Designing a minibinder against a bacterial dTTP/UTP pyrophosphatase

This site on a bacterial dTTP/UTP pyrophosphatase poses a mixed chemical problem. It is made largely of loops, where hydrophobic side chains lie among glutamates, lysines and exposed backbone groups. A binder has to cover the nonpolar parts while compensating for the water it strips from their polar neighbours.

Target sequence: METMILASKSPRRKEILEMLAWNFEVCSQETEEIFEEGKSIEENMQKIALEKAKAVVNLHPNSLILSCDTMVVVENTILGKPKNKKEAKAMLQALSGKHSYVYSAVALLDRKRDLEETFVEKTKIYFYQMSEKEIDDYIATGEPMDKAGAYAIQGKASAFIEKIEGDYWNVVGLPISRVYQKLKEWGYL

Starting sequence of the 65-residue minibinder: MVERSSIYLAIYLISEMLGGPNRNNAKVRAKRYIKKFEASGDDSEEVKDIIRELKIEIKKFEESQ

Predicted complex (target, then binder):
């Protein structure tokens, strides 16, 4: 397989690809992330992921391009990284005793083979009820502040996560099993 | 009566519209939350205050274009 291009600067996605010992290079360019009101979150995310992949395809016209965009969603509201502790608290209070979704939109492009695919992986995360003290203590660790939705499944919030329905690696940052299956279908593996 | 999770999400949306990277999405969701809260029949001061703040921030965001 020719070297894959990862159109993402995410360290977590890099680590996930490294787990499979795939050869890849990182190349990404800024793109606009504009959500259209009349389209679903999934439709908007697929468009954004595809735009990310297309932004680098001319720089790597003979490579397989992989892009991904990941969002934490609660009650159809996208949660970014909290800007301050008040925002983190509001996010965690909204999650308490509820569920969130992690959506990842993946784009796979190979211009040489005229192949283009986008898909969305959706994973449901169930939270136990969290007391105000538990939320305040978690925020005090600092872990929420650089995480979409104010939590990380691989960290101290693990104590509050009851279960997931879907792909664990999607929650981490890349639905690697679906990516693998698509590449297998395309004959790369 | 409006659920507590919806109130917390509305508080987040107010903050996001002030200066977050997802301001456009936050505006879209804020308009939907206003409709939801107005339709709920919840007359509490908390819900009334949230609706007012959402409307103020939407107006500020649209005027800053």
């Amino acid at each position: 397989m020719e070297t894959m291009i990862l159109a993402s600067k995410s360290p977590r996605r890099k680590e996930i690809l490294e787990m499979l010992a795939w050869n890849f290079e990182v190349c990404s360019q800024e793109t606009e992330e504009i959500f259209e009101e009349g389209k679903s979150i999934e439709e908007n995310m697929q468009k954004i992921a595809l735009e990310k992949a297309k932004a680098v395809v001319n720089l790597h016209p003979n490579s397989l391009i992989l892009s991904c965009d990941t969002m934490v969603v609660v009650e159809n509201t996208i949660l970014g990284k909290p800007k301050n502790k008040k925002e983190a608290k509001a996010m965690l209070q909204a999650l308490s005793g509820k569920h969130s979704y992690v959506y990842s939109a993946v784009a796979l492009l190979d211009r040489k083979r005229d192949l283009e695919e986008t898909f969305v992986e959706k994973t449901k995360i169930y939270f136990y009820q969290m007391s105000e003290k538990e939320i305040d203590d978690y925020i005090a660790t600092g872990e929420p502040m650089d995480k979409a939705g104010a939590y990380a499944i691989q960290g101290k919030a693990s104590a509050f996560i009851e279960k997931i329905e879907g792909d664990y690696w999607n929650v981490v940052g890349l639905p690697i099993s679906r990516v693998y299956q698509k590449l297998k279908e395309w004959g790369y593996l | 009566m409006v659920e507590r999770s919806s109130i917390y999400l509305a508080i987040y949306l107010i903050s996001e519209m002030l200066g977050g990277p997802n301001r456009n999405n936050a505006k879209v969701r804020a308009k939907r939350y206003i409709k939801k809260f107005e339709a709920s029949g919840d007359d509490s001061e908390e819900v009334k205050d949230i609706i007012r703040e959402l409307k103020i921030e939407i107006k500020k965001f649209e005027e800053s274009q």

All structures and binding outcomes described here are computed rather than measured. Each round is compared with the parent sequence, meaning the best design up to that point.

Round 1 makes the substitution N22Y in the loop after the binder's first helix, where Asn22 only grazes target Ile78 and Gly80. Predicted binding is greatly improved, and the variant becomes the parent sequence. Tyr22 lies against target Met71, Ile78 and Gly80, suggesting that the ring covers a nonpolar patch that asparagine leaves open. Elsewhere, binder Ile11 meets target Ala90, and hydrogen bonds form from the binder's Gly19 backbone to target Lys83 and from binder Asn25 to the target's Asn76 backbone, while some made by binder serines disappear.

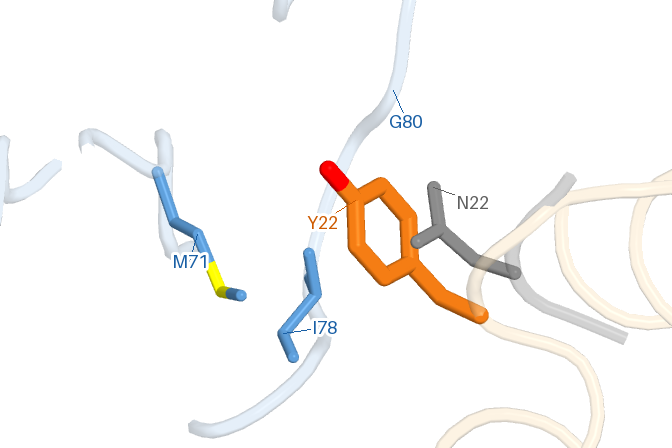
N22Y beside target Met71, Ile78 and Gly80, with the old side chain in gray, the new one in orange and target residues in blue. Each close-up shows one of several predicted models, with close polar atoms joined by dashes; the text counts only contacts that most of the models share.

Round 2 tries Y12Q in the first helix. Binder Tyr12 rests on target Thr77, Ile78, Leu79, Glu87 and Met91, and hydrogen bonds to the backbone of Ile78 and Gly80. The variant ranks far worse and is dropped. It cannot be placed reliably on the target, probably because glutamine lacks the broad face and reach that let tyrosine combine packing with backbone recognition.

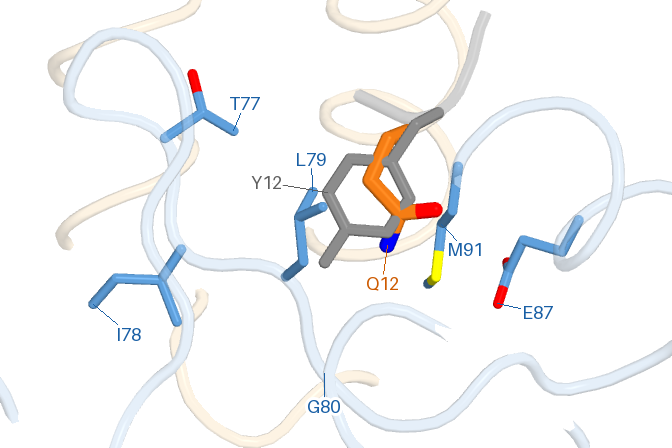
Y12Q with target Thr77, Ile78, Leu79, Gly80, Glu87 and Met91.

Round 3 combines L13N, Y22F, V28K and R29K. Binder Leu13 touches target Thr77, Tyr22 covers the target's Met71 patch, Val28 meets target Glu37, and Arg29 lies along target Asn76 and Thr77 while hydrogen bonding to the Glu75 backbone. Predicted affinity decreases sharply, so the parent sequence stays. No dependable binding geometry emerges. Losing nonpolar packing at binder positions 13 and 28 is a plausible cause, but the substitutions cannot be judged separately.

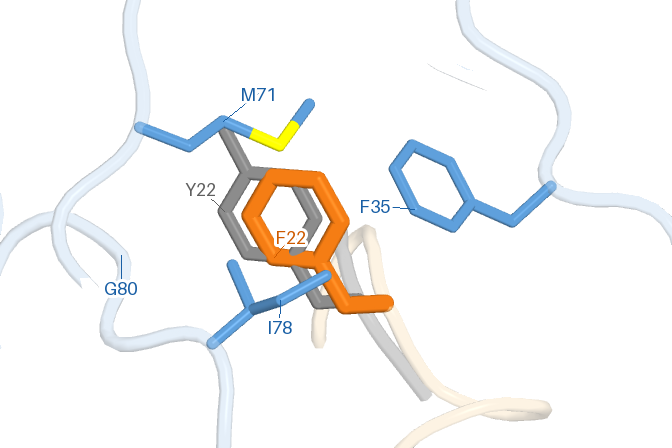
Y22F with target Phe35, Met71, Ile78 and Gly80.

Round 4 tests R29Q, replacing the second-helix arginine that contacts target Glu75, Asn76 and Thr77. This design ranks better and is carried forward. Gln29 stays against target Asn76 and Thr77 without the hydrogen bond to the Glu75 backbone. A shorter, neutral side chain may sit more easily on this loop, though the contacts do not explain the gain.

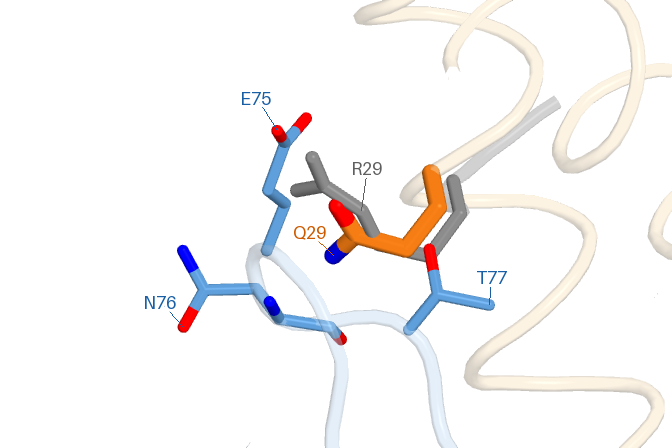
R29Q with target Glu75, Asn76 and Thr77.

Round 5 brings together Y8K, L13I, Q29K and R32Q. Binder Tyr8 covers target Ala90, Gln93 and Ala94, Leu13 meets target Thr77, Gln29 meets target Asn76 and Thr77, and Arg32 skims target Glu75 and Asn76. Predicted binding is strongly reduced, and none is kept. Lys8 hydrogen bonds to target Gln93 but leaves the alanines, Ile13 still meets target Thr77, Lys29 bonds to the target's Glu75 backbone, and Gln32 has no lasting contact. Uncovering the alanines may cost more than the new hydrogen bonds return, although no single cause is isolated.

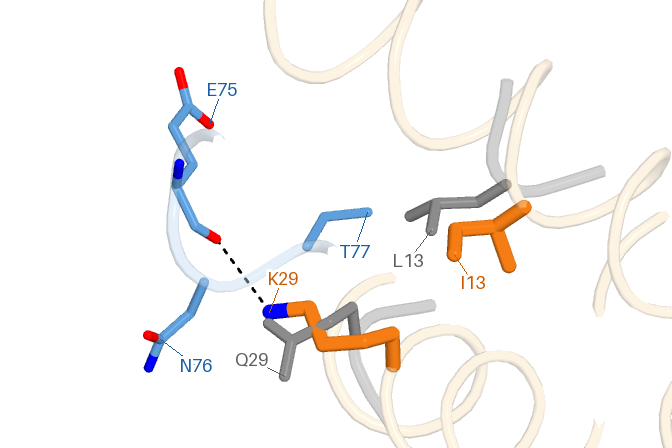
Q29K and L13I with target Glu75, Asn76 and Thr77.

Round 6 pairs E3D with S6H near the binder's N terminus. Glu3 forms a salt bridge with target Lys98, while Ser6 has no persistent partner. Predicted affinity increases, and both substitutions enter the parent sequence. Asp3 keeps the salt bridge, and His6 hydrogen bonds to target Glu75. Histidine's longer reach may account for the gain, but the pair is tested together.

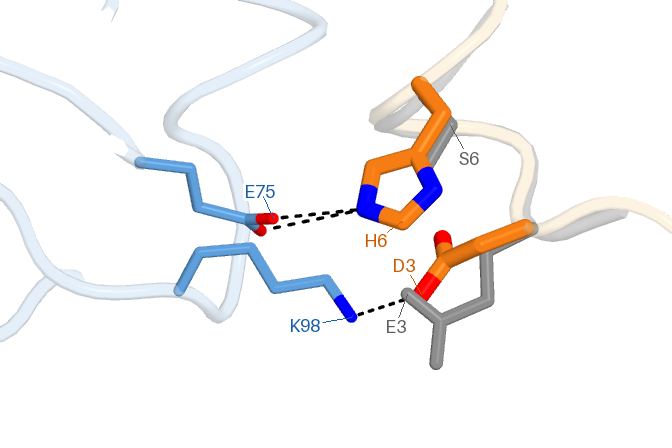
E3D and S6H with target Glu75 and Lys98.

Round 7 makes K48L in the binder's third helix, where Lys48 does not engage the target. Predicted binding is essentially unchanged, and the parent sequence stands. Leu48 also stays out of the interface, which likely explains the indifference.

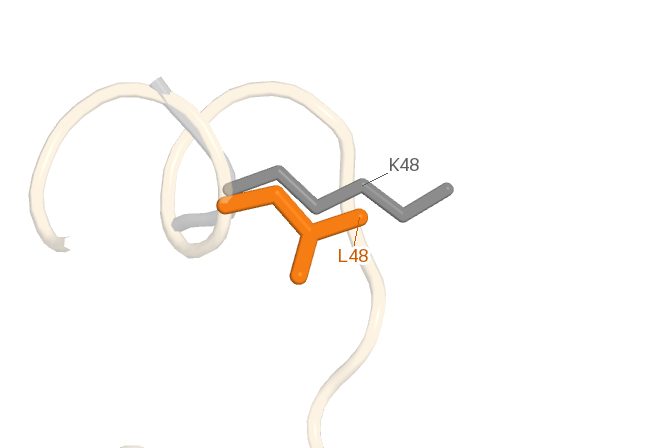
K48L, with no target residue near enough to be drawn.

Round 8 applies S5Q, E16A, K27Y and K48L. Binder Ser5 touches target Ala94 and Lys98, Glu16 pairs with target Lys83 but sits near the like-charged Glu87, Lys27 pairs with target Glu37, and Lys48 has no partner. The combination ranks better and becomes the parent sequence. Gln5 adds a hydrogen bond to the target's Ala94 backbone, Ala16 only brushes target Lys83 and Glu87, Tyr27 leans on target Glu37, and Leu48 remains uninvolved. Binder His6 loses its bond to target Glu75. Relief of charge repulsion and the new backbone bond may both help, and the lost salt bridges appear dispensable in this combination.

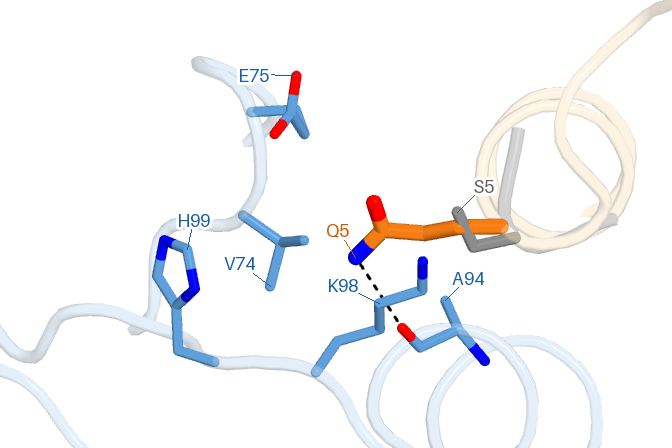
S5Q with target Val74, Glu75, Ala94, Lys98 and His99.

Round 9 introduces Y8N, L9Y, Y12F and N25F. Binder Tyr8 contacts target Gln93 and Ala94, Leu9 sits among target Val74, Glu75 and Ala94, and Tyr12 holds its packing and backbone bonds around target Ile78 and Gly80. Binder Asn25 touches target Phe35 and Ile78 and bonds to the backbone of Asn76 and Ile78. A large decrease in predicted affinity follows, and the set is discarded. With no trustworthy model of the complex, the reason can only be inferred. Phenylalanine cannot make the side-chain hydrogen bonds of binder Tyr12 or Asn25, and tyrosine may crowd position 9.

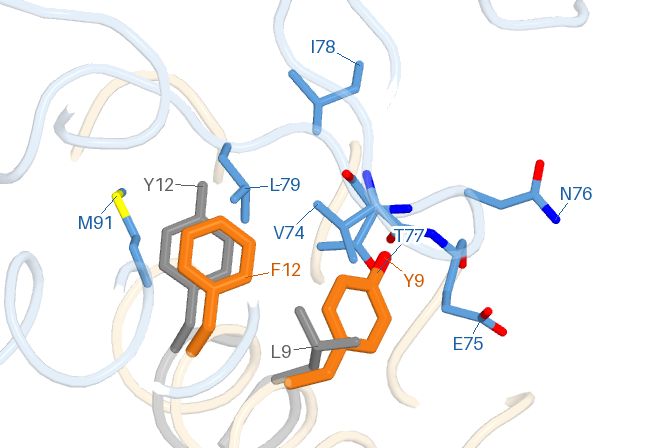
Y12F and L9Y, laid onto the parent sequence's pose, with target Val74 through Leu79 and Met91.

Round 10 tests L13E, at the first-helix leucine that rests on target Thr77. The result ranks far worse, so leucine stays. Glu13 keeps that contact and adds a hydrogen bond to the threonine, but binder Ile11 loses target Ala90, Tyr12 loses its packing against target Ile78, and Asn25 loses its bond to the target's Asn76 backbone. The new bond probably cannot repay the cost of partly burying a charge and unsettling its neighbours.

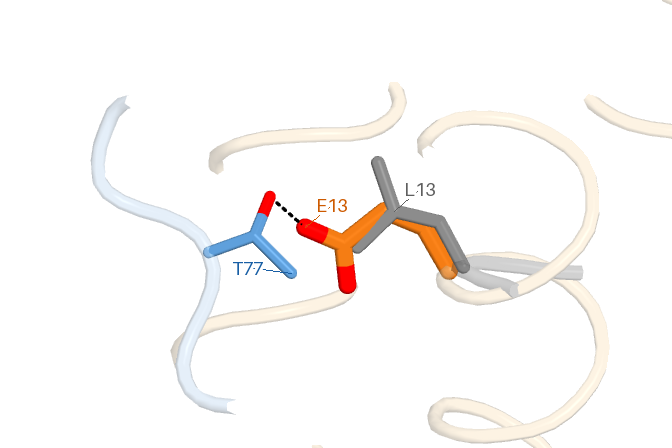
L13E with target Thr77.

Round 11 makes G19S at a binder loop glycine whose backbone hydrogen bonds to target Lys83. Predicted affinity holds about level, and serine is not adopted. Ser19 keeps the backbone bond and adds a side-chain bond to the same lysine, which may be worth little in competition with water.

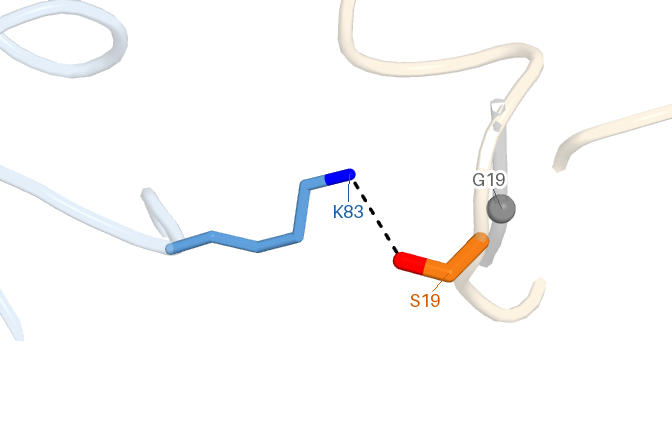
G19S with target Lys83.

Round 12 tries Y27F, where binder Tyr27 lies against target Glu37. The variant ranks about the same, and tyrosine is retained. Phe27 makes only glancing contact with that glutamate, suggesting that neither the hydroxyl nor close packing matters much here.

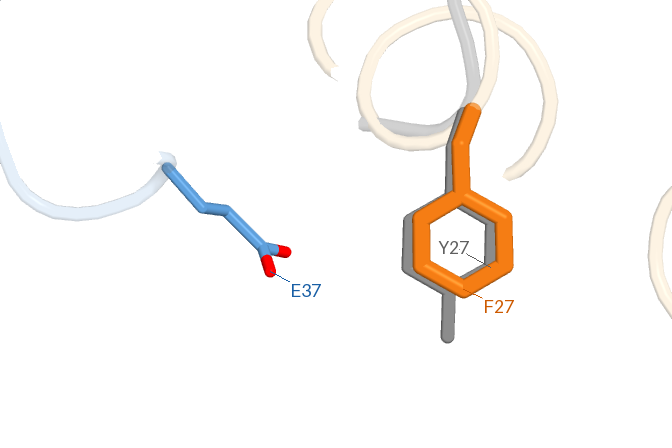
Y27F with target Glu37.

Round 13 combines Q5S, M17L, N24E and F61Y. Binder Gln5 touches target Ala94 and Lys98 and bonds to the Ala94 backbone, Asn24 touches target Phe35 and bonds to its backbone, and binder Met17 and Phe61 have no regular target contacts. Predicted binding is about unchanged, leaving the parent sequence in place. Ser5 keeps the packing without the bond, Glu24 hardly reaches target Phe35, and binder Leu17 and Tyr61 stay uninvolved. Binder His6 regains its bond to target Glu75, so the losses may be either minor or offset.

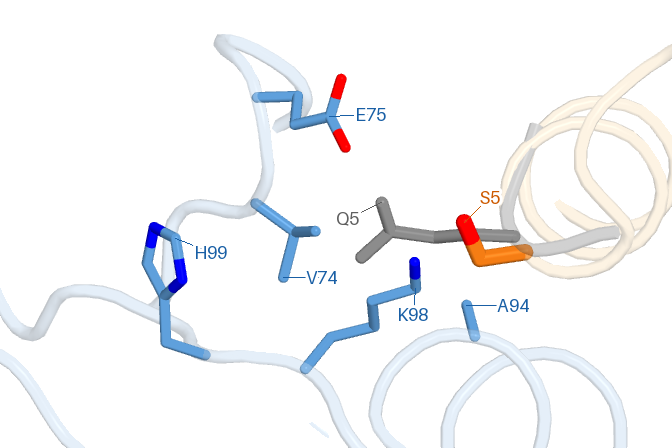
Q5S with target Val74, Glu75, Ala94, Lys98 and His99.

Round 14 makes Y33F in the binder's second helix, where Tyr33 lightly touches target Glu75 and Thr77. There is no appreciable change in predicted affinity, and the substitution is left out. Phe33 is similarly peripheral, so the hydroxyl seems to add little.

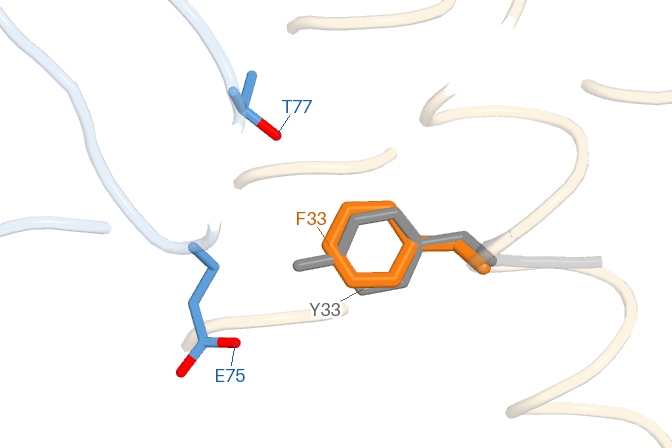
Y33F with target Glu75 and Thr77.

Round 15 tests K31T, at a binder lysine just within reach of target Glu37. It ranks about level with the parent sequence, which is kept. Thr31 has no stable target contact, implying that the loose pairing of opposite charges contributes little.

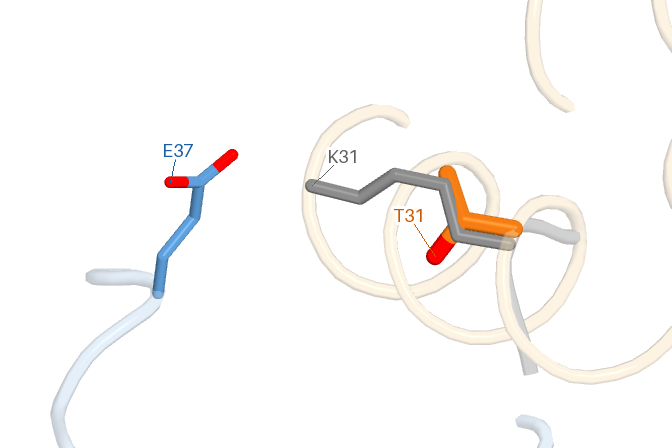
K31T with target Glu37.

Round 16 tries D3E, replacing the binder aspartate that forms a salt bridge with target Lys98. Predicted binding is effectively unchanged, and aspartate stays. Glu3 only grazes the lysine, so this salt bridge appears to matter little in the current design.

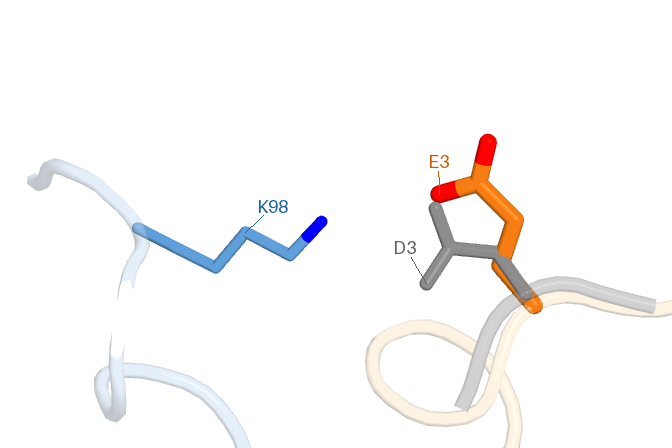
D3E with target Lys98.

The best design overall comes from round 8 and carries E3D, S5Q, S6H, E16A, N22Y, K27Y, R29Q and K48L. It ranks far better than the start, and its interface is predicted with confidence.

Final sequence: MVDRQHIYLAIYLISAMLGGPYRNNAYVQAKRYIKKFEASGDDSEEVLDIIRELKIEIKKFEESQ

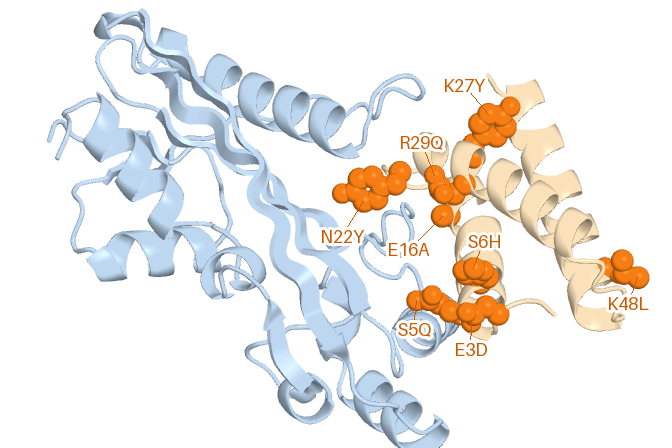
The final complex, with the target in pale blue, the binder in pale orange and side chains that differ from the start as orange spheres.

The predictions favor a binder centred on the target loop from Asn76 to Gly80. The clearest evidence is for tyrosine at binder position 12, which both packs and bonds to the backbone, and at position 22, over target Met71 and Ile78. Leucine is strongly preferred to glutamate at binder position 13, and glutamine ranks above arginine at 29. Binder Tyr8 and Leu9 supply nonpolar cover around target Ala94, and binder Asn25 supplies an amide for backbone hydrogen bonds, though their support comes only from combined substitutions, as does that for a small, neutral residue at 16.

Binder positions 3, 19, 27, 31, 33 and 48 tolerate the single substitutions tried. The predictions argue against replacing the central tyrosine at 12, putting a negative charge at 13 beside target Thr77, or trading nonpolar packing for an extra side-chain hydrogen bond.